The site on this target, a helix-turn-helix DNA-binding protein from an unclassified Veillonella, poses a problem of mixed chemistry. Hydrophobic side chains lie among acidic and basic ones, so a binder has to cover the greasy surface while leaving the charged groups with partners or with water. The binder here is a nanobody of 113 residues.

Target sequence: MGTHLQSMESMPEYEEFCICLGRKIAWVRRCQGLSQKELSKRCGISPSYLAKIEGAKGSLGTSVQVLYLIAKTLQVDVATLVCHDEIDYQRVRMYKIKQRVMGYESNQLH

Starting nanobody: DVQLQASGGGSVQAGGSLRLSCVASQNIFRNYMMGWYRQVPGSQRERVALIMSRGTRYAGSVEGRFTISRDNAKNSIYLQMNNLKPEDSAVYYCRAERRSSYWGQGTQVTVSS

Backbone model:
Amino acid sequence: MGTHLQSMESMPEYEEFCICLGRKIAWVRRCQGLSQKELSKRCGISPSYLAKIEGAKGSLGTSVQVLYLIAKTLQVDVATLVCHDEIDYQRVRMYKIKQRVMGYESNQLH
Amino acid sequence: DVQLQASGGGSVQAGGSLRLSCVASQNIFRNYMMGWYRQVPGSQRERVALIMSRGTRYAGSVEGRFTISRDNAKNSIYLQMNNLKPEDSAVYYCRAERRSSYWGQGTQVTVSS
């Protein structure tokens, strides 16, 4: 058997996808000078719900309808918000590792 | 990497017009936010105009006078500047942003009273 086929990349974990989505929304919003309050008002969602979407904290996912409204309000294609590449996911994975290390170190100090 | 080349600056009397151009080294307009910024010496760069896949936004000080546009076939964005005022004098930079910012080298605009 000659050269093995390169292993297939797995899909990102759903949590990783949600973090990337939230970061993209926050980035596009900030580039336009909009606060979370301003964006949420224009989308017809609560500021706390938008904050959960952008941070992916304790709440995973959002409806296609809400995603569409966010994209429309930000004047971008929905694809802009959901199109993530391997660099985007590597950054999320490094963030998650850093959070575990900081949590582990904190627990050991106590 | 994305390289941006800005041009079209110059000197003009107040009330005049200029058109700035920015050429990108590759077609990136669908997935990047493109825009124009300006800087007066000793100040921070300020946002002048943004072009998104479905719209544009302008700083209040230039709204109604400036128009950002793009030509995807030429990998270019433009800034049409009408009714120029002395306070519009600055170095103008184009920017492309997705995960990192890529800046053009800048083009000087000087508006005489």

Structures and outcomes alike are computed, so experiments might show different effects on binding. Residues are numbered sequentially along each chain, not by an antibody scheme. Every swap is made in the binder, and each variant is built on and compared with the incumbent, the best design so far.

## Variant 1

What would you expect Arg30 to Ala, Glu97 to Trp and Arg98 to Tyr to do to binding, if anything?

Prediction: Probably nothing, so the starting design stays. Position 30, in CDR1, has no steady contact either way. In CDR3, Trp97 keeps glutamate's packing on target Cys31 but loses its hold on target Trp27. Tyr98 gives up a salt bridge to target Asp85 but also removes a positive charge near target Lys24, so losses and relief may cancel.

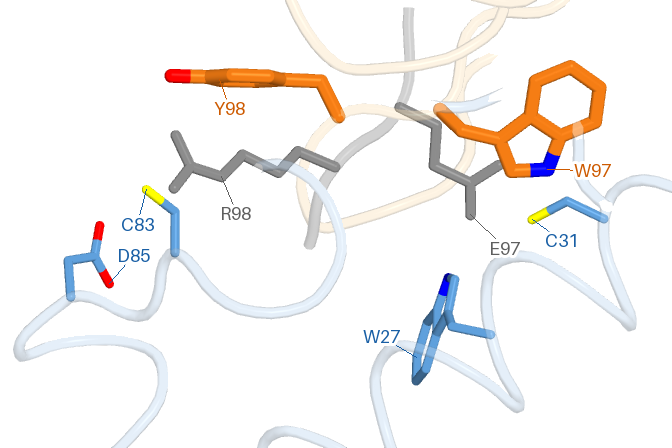
Glu97 to Trp and Arg98 to Tyr near target Trp27, Cys31 and Asp85, with old side chains gray, new ones orange and target residues blue. The close-ups each come from a single predicted structure, whose polar contacts are dashed; the text follows the consensus of the predictions, so the two can differ.

## Variant 2

Claim: combining Arg54 to Pro, Arg57 to Lys and Arg99 to Phe makes a better binder. Agree or disagree?

Prediction: Disagree; it binds worse, and no reliable complex emerges. In the incumbent, CDR2's Arg54 pairs with target Asp77, Arg57 hydrogen-bonds to target Gln32, and CDR3's Arg99 pairs with target Asp85 and Asp88. With all three changed, none can be singled out.

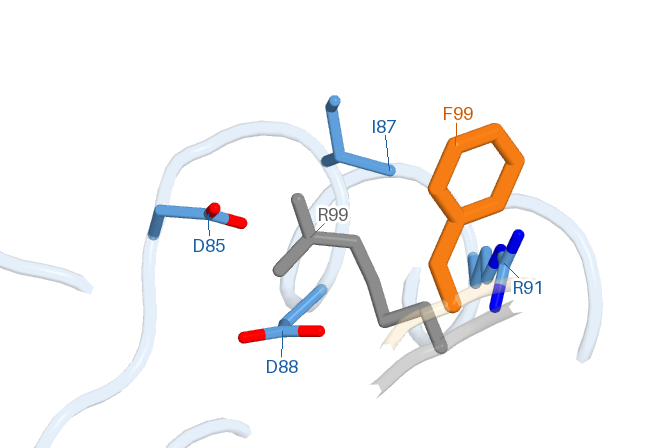
Arg99 to Phe, overlaid on the incumbent's pose, with target Asp85, Ile87, Asp88 and Arg91.

## Variant 3

Say we engineer Arg99 to Tyr. Gain, loss or no real change in binding?

Prediction: Gain, making this the incumbent. Arg99 forms salt bridges but sits against the target's like-charged Arg91. Tyr99 packs on target Trp27, Ile87, Asp88 and Arg91 and hydrogen-bonds to Asp88, which also gains a salt bridge from binder Arg98. The neutral ring plausibly covers this patch without the repulsion.

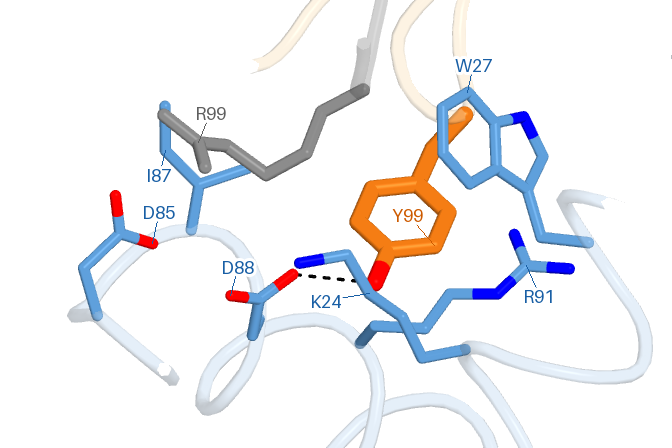
Arg99 to Tyr among target Trp27, Ile87, Asp88 and Arg91.

## Variant 4

Does Arg54 to Tyr favor binding or disfavor it?

Prediction: Strongly disfavors it, and the swap is dropped. Arg54 bonds backbone to backbone with target Gln75, lies along the target's Gln75 to Asp77 loop and pairs with Asp77. That charge pair may matter in this particular design, but the variant cannot be placed confidently, so the cause is uncertain.

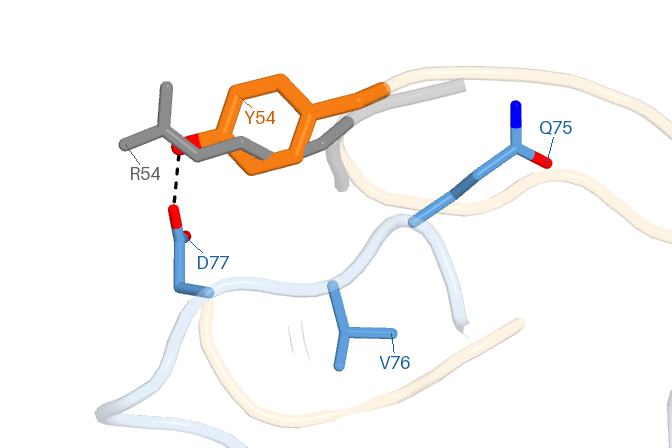
Arg54 to Tyr beside target Gln75, Val76 and Asp77.

## Variant 5

How would you expect Gly55 to Tyr to affect binding strength?

Prediction: Probably strengthen it greatly, and the swap is carried forward. Gly55, in CDR2, only grazes target Gln75. Tyr55 packs on target Gln32 and Gln75 and adds a backbone-to-backbone hydrogen bond with Gln75. Binder Met52 trades target Gln32 for the hydrophobic Trp27 and Val28. The ring appears to fill unused space and help seat the loop.

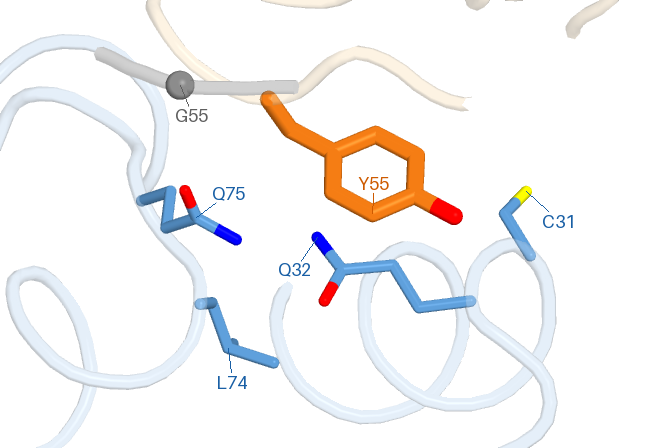
Gly55 to Tyr with target Cys31, Gln32, Leu74 and Gln75.

## Variant 6

Claim: the Ser53 to Thr variant binds better than the incumbent. Agree or disagree?

Prediction: Disagree; it binds worse and is set aside. Both residues pack on target Val76, but this CDR2 serine hydrogen-bonds to the backbone of target Asp77, whereas threonine bonds to that of Gln75. The extra methyl group may displace the hydroxyl in a tight space.

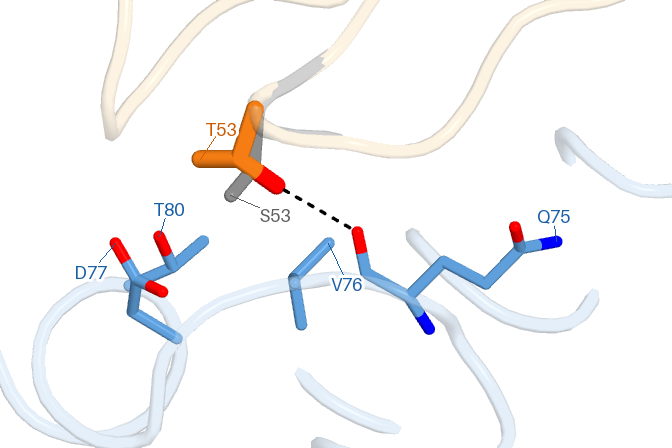
Ser53 to Thr beside target Gln75, Val76, Asp77 and Thr80.

## Variant 7

Suppose we make Arg54 to Gln. Gain, loss or no real change?

Prediction: No real change, so Arg54 stays. In this incumbent it no longer pairs with target Asp77. Glutamine loses some packing on target Gln75 but keeps the backbone bond to it, suggesting that the main chain now does most of this position's work.

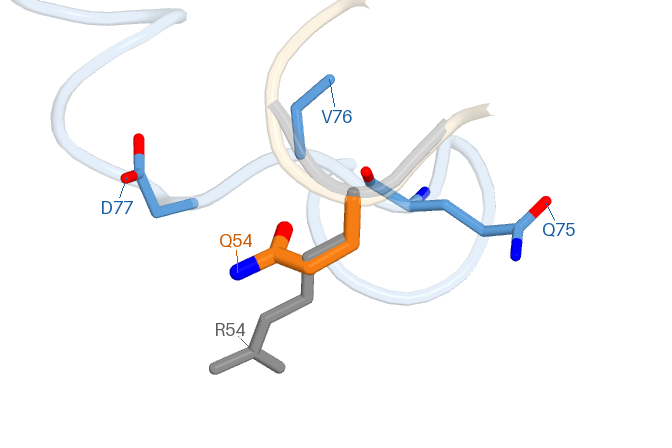
Arg54 to Gln beside target Gln75, Val76 and Asp77.

## Variant 8

Is binding favored or disfavored by Arg98 to Pro?

Prediction: Strongly disfavored, and the incumbent stands. Arg98 forms salt bridges with target Asp85 and Asp88 and packs on target Ile87. Proline offers only packing on target Trp27. Leaving the acidic patch without this partner is a likely cost, and proline may also constrain CDR3.

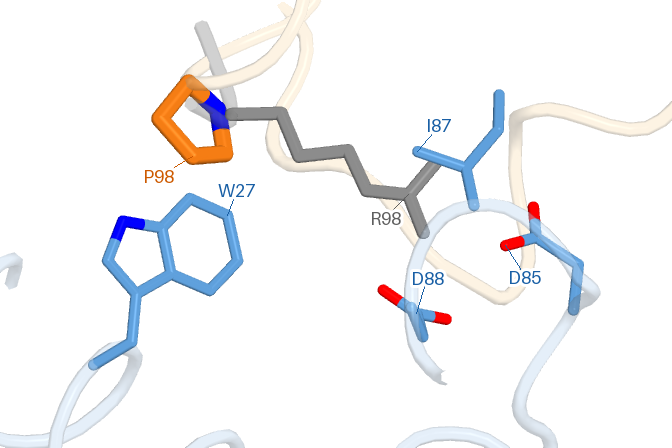
Arg98 to Pro with target Trp27, Asp85, Ile87 and Asp88.

## Variant 9

What would you expect from Phe29 to Tyr, Asn31 to Arg and Arg54 to Tyr together?

Prediction: Probably stronger binding, and all three are carried forward. In CDR1, Tyr29 hydrogen-bonds to target Asp77 where phenylalanine had no steady contact, while Arg31 loses asparagine's bond to target Lys24 and merely brushes the surface. Tyr54 spreads across target Gln75, Val76 and Asp77. The unchanged binder Arg30 now pairs with Asp77 and packs on target Ala79 and Thr80.

No one swap can be credited. Tyr54, so costly in variant 4, is evidently accommodated in a design that already has Tyr55 and an altered CDR1.

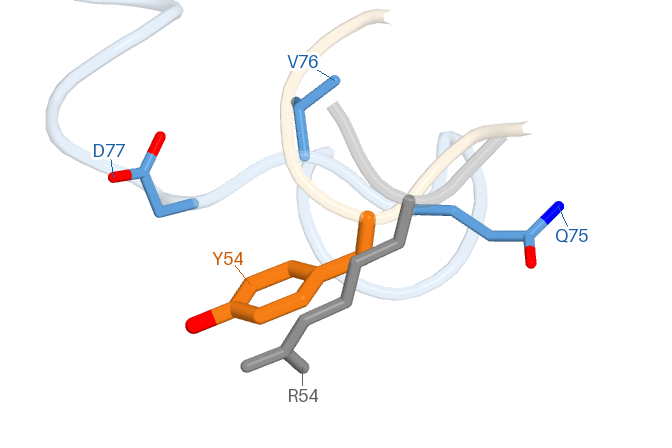
Arg54 to Tyr alongside target Gln75, Val76 and Asp77.

## Variant 10

Claim: Tyr55 to Glu improves on the incumbent. Agree or disagree?

Prediction: Disagree; it binds far worse, with no trustworthy docked arrangement, so Tyr55 stays. Glutamate probably cannot replace the ring's broad packing on target Gln32 and Gln75, and it brings a charge to neutral partners.

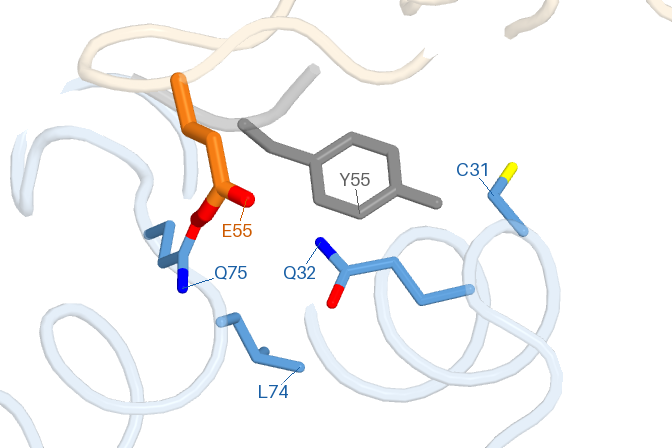
Tyr55 to Glu with target Cys31, Gln32, Leu74 and Gln75.

## Variant 11

Say we introduce Arg31 to Ser. Gain, loss or no real change?

Prediction: Loss, so Arg31 is kept. Both side chains only skim the target near Trp27 and Asp85, and their direct contacts explain little. The backbone of binder Arg30 does lose its hydrogen bond to target Lys24, so the effect may be indirect.

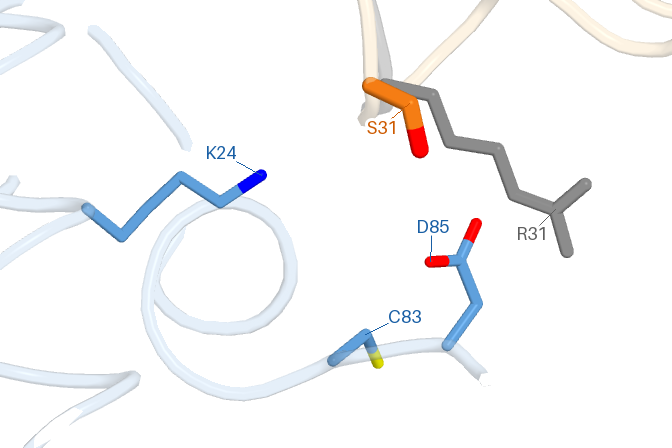
Arg31 to Ser near target Lys24, Cys83 and Asp85.

## Variant 12

Does Arg98 to Thr favor binding or disfavor it?

Prediction: Strongly disfavors it, and Arg98 is retained. Threonine's backbone hydrogen-bonds to target Trp27, but the salt bridge to target Asp85 goes, and binder Tyr99 slips off target Ile87. As with proline, the lost charge pair is a plausible cause. Variant 1 loses it without a net penalty, however, so its value seems to depend on the surrounding design.

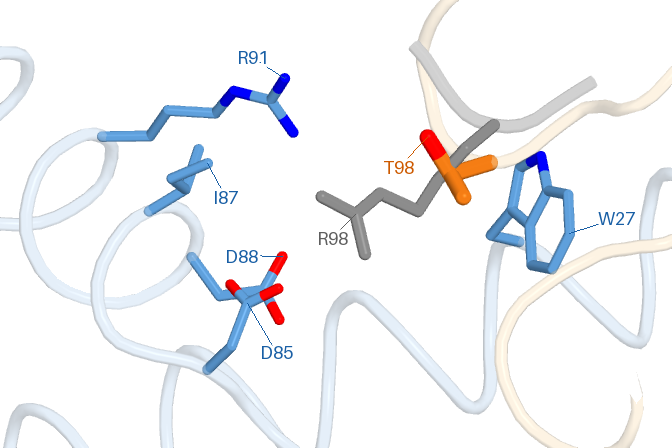
Arg98 to Thr with target Trp27, Asp85, Ile87 and Asp88.

## Variant 13

What would you expect Arg30 to Ser, Ser53 to Trp and Tyr55 to Asn to do to binding?

Prediction: Probably weaken it greatly; the modelled complex is too uncertain to read, and the swaps are dropped. They remove Arg30's charge pairing with target Asp77, put bulk against target Val76 and take the ring off target Gln32 and Gln75. Any or all could be responsible.

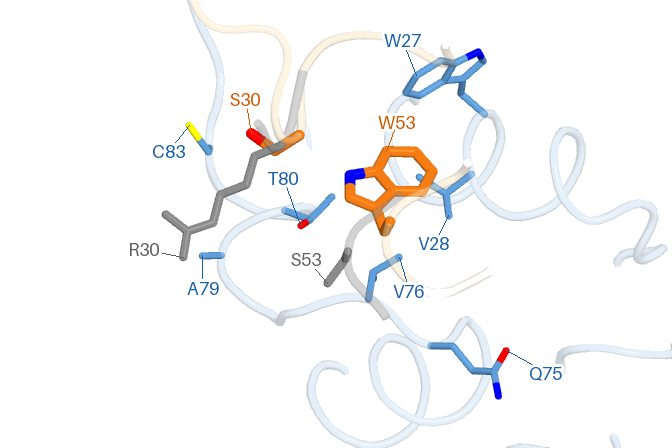
Ser53 to Trp and Arg30 to Ser with target Gln75, Val76, Ala79, Thr80 and Cys83.

## Variant 14

Claim: the Ser53 to His variant is the better binder. Agree or disagree?

Prediction: Disagree; it binds far worse and is discarded. Histidine packs on target Val76 and Asp77 and hydrogen-bonds to Asp77, but serine's bond to that residue's backbone is gone. Binder Tyr29 also loses its bond to Asp77, and binder Arg30 its bond to target Lys24. Together with threonine, this suggests little room for anything larger than serine.

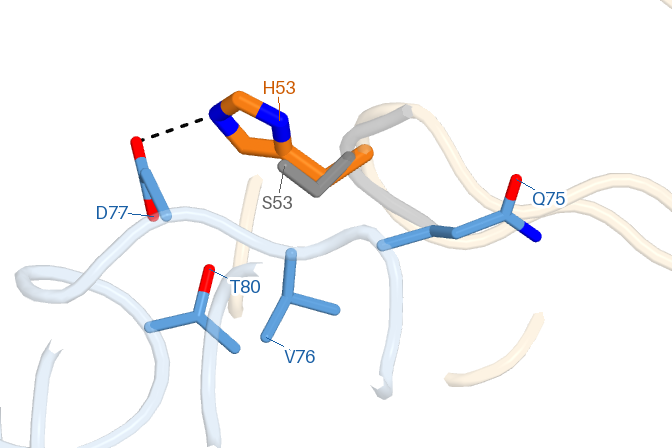
Ser53 to His beside target Gln75, Val76, Asp77 and Thr80.

## Variant 15

Say we combine Arg30 to Asp, Ser53 to Trp and Tyr99 to Arg. Gain, loss or no real change?

Prediction: A large loss, without a dependable binding geometry, so the incumbent stands. Judging from the incumbent, the swaps would put an acid near target Asp77, crowd target Val76 and return a positive charge beside target Arg91. Their shares of the loss cannot be separated.

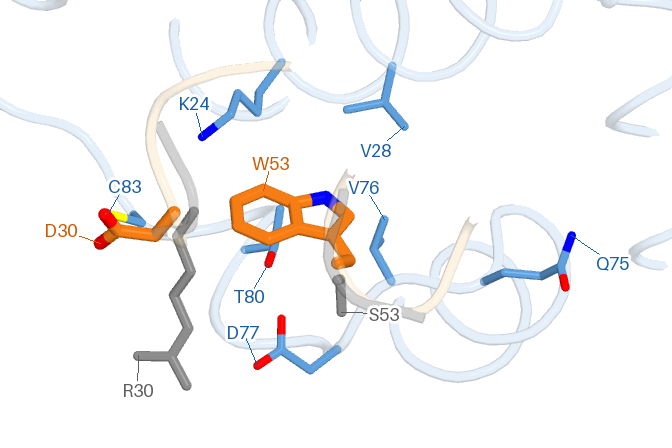
Arg30 to Asp and Ser53 to Trp, overlaid on the incumbent's pose, with target Lys24, Val76, Asp77 and Thr80.

## Variant 16

Does Arg30 to Ser, on its own, favor binding or disfavor it?

Prediction: Disfavors it, so Arg30 stays. Arginine pairs with target Asp77 and lies across target Ala79, Thr80 and Cys83, while its backbone bonds to target Lys24. Serine touches and hydrogen-bonds to Thr80 alone. Length and charge both seem useful now that this position, idle at the start, engages the target.

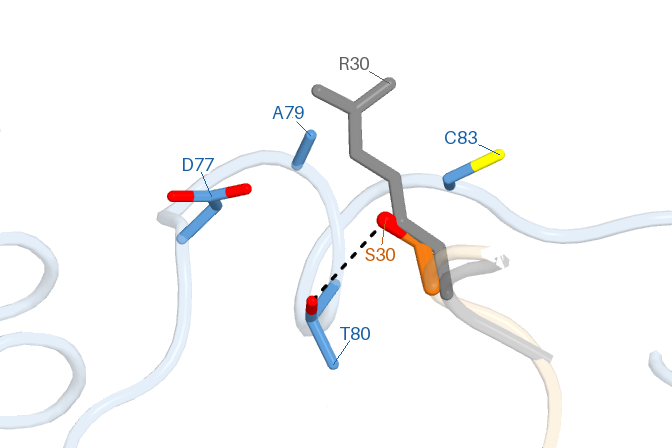
Arg30 to Ser with target Asp77, Ala79, Thr80 and Cys83.

## Variant 17

What, if anything, would you expect Tyr54 to Arg to do to binding?

Prediction: Probably nothing, and Tyr54 remains. Arginine gives up packing on target Val76 and Asp77 but keeps both the packing and the backbone bond with target Gln75. The ring's extra contacts therefore seem to contribute little to the gain in variant 9.

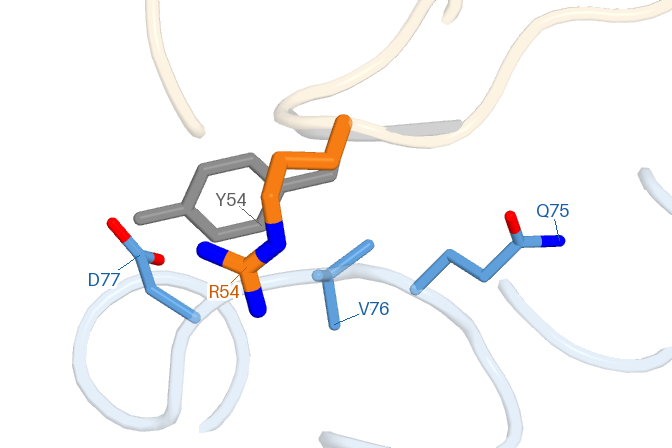
Tyr54 to Arg beside target Gln75, Val76 and Asp77.

## Variant 18

Claim: Tyr29 to Glu gives a better binder than the incumbent. Agree or disagree?

Prediction: Disagree; it is about equal, so Tyr29 stays. Glutamate makes no lasting contact, and tyrosine's hydrogen bond to target Asp77 disappears. That bond appears dispensable, perhaps because binder Arg30 and Ser53 already engage Asp77.

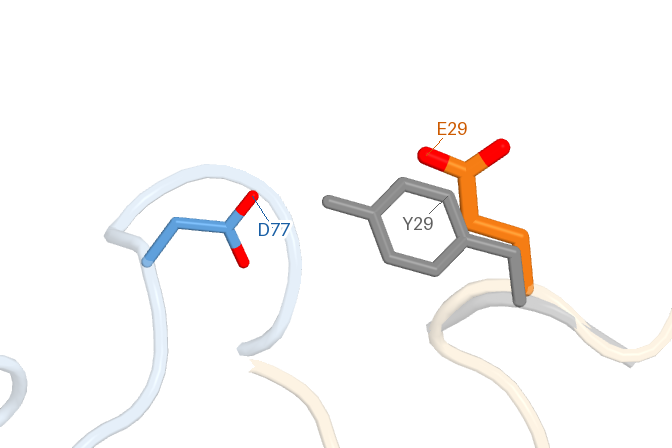
Tyr29 to Glu near target Asp77.

## Variant 19

Suppose we engineer Arg30 to Asp alone. Gain, loss or no real change?

Prediction: Loss, and the swap is not kept. Like serine, aspartate packs on and hydrogen-bonds to target Thr80 while losing arginine's wider contacts. It also sets a negative charge near target Asp77. Since neutral serine fares similarly, the absence of arginine may matter more than the repulsion.

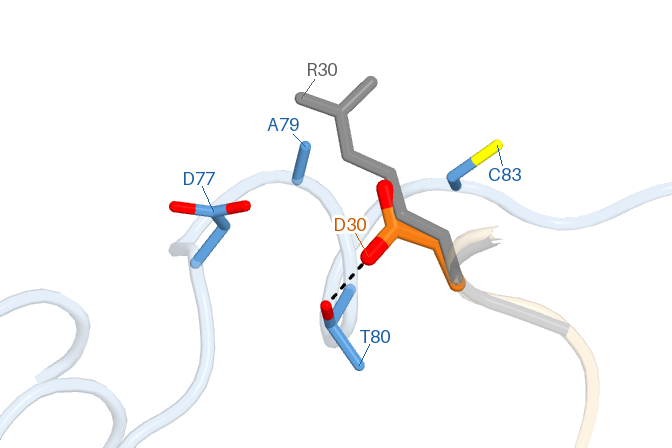
Arg30 to Asp with target Asp77, Ala79, Thr80 and Cys83.

## The resulting design

The best design overall is variant 9, which carries Phe29 to Tyr, Asn31 to Arg, Arg54 to Tyr, Gly55 to Tyr and Arg99 to Tyr. It is predicted to bind far better than the starting nanobody, and its interface is modelled with confidence.

Final sequence: DVQLQASGGGSVQAGGSLRLSCVASQNIYRRYMMGWYRQVPGSQRERVALIMSYYTRYAGSVEGRFTISRDNAKNSIYLQMNNLKPEDSAVYYCRAERYSSYWGQGTQVTVSS

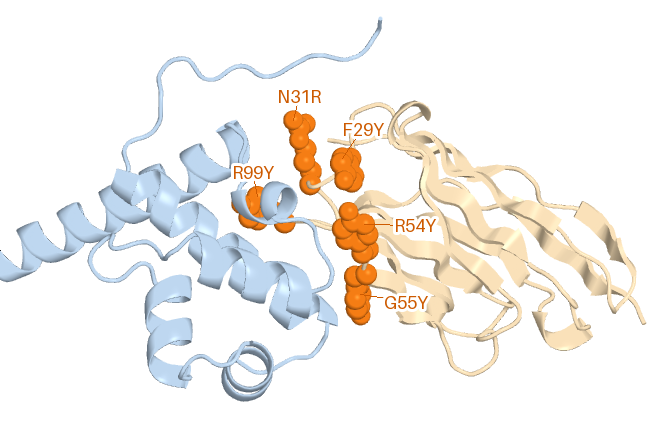
The whole final complex, with the target pale blue, the binder pale orange and side chains that differ from the start shown as orange spheres.

## What this target wants

The predictions favor tyrosine at two binder positions: 55, packing on target Gln32 and Gln75, and 99, packing on target Ile87 and Arg91 while hydrogen-bonding to Asp88. They favor long, positive side chains facing the target's acids, with Arg30 paired to Asp77 and Arg98 to Asp85. A small serine suits position 53, where it reaches the backbone of target Asp77. Arginine also beats serine at position 31, for less clear reasons.

Binder Met33, Met52 and Glu97 cover target Trp27, with the methionines extending to target Cys31 and Val28, though none of the three is tested alone. Once Tyr55 is present, position 54 accepts arginine, glutamine or tyrosine, each keeping the backbone bond to target Gln75. Position 29 accepts tyrosine or glutamate.

The predictions argue against enlarging position 53, putting glycine or glutamate at 55, and restoring a positive charge at 99 beside target Arg91. They also disfavor short replacements for Arg30 and Arg98 once the surrounding interface has formed. A swap's computed effect can depend on the rest of the design, so it is worth rechecking whenever its neighbors change.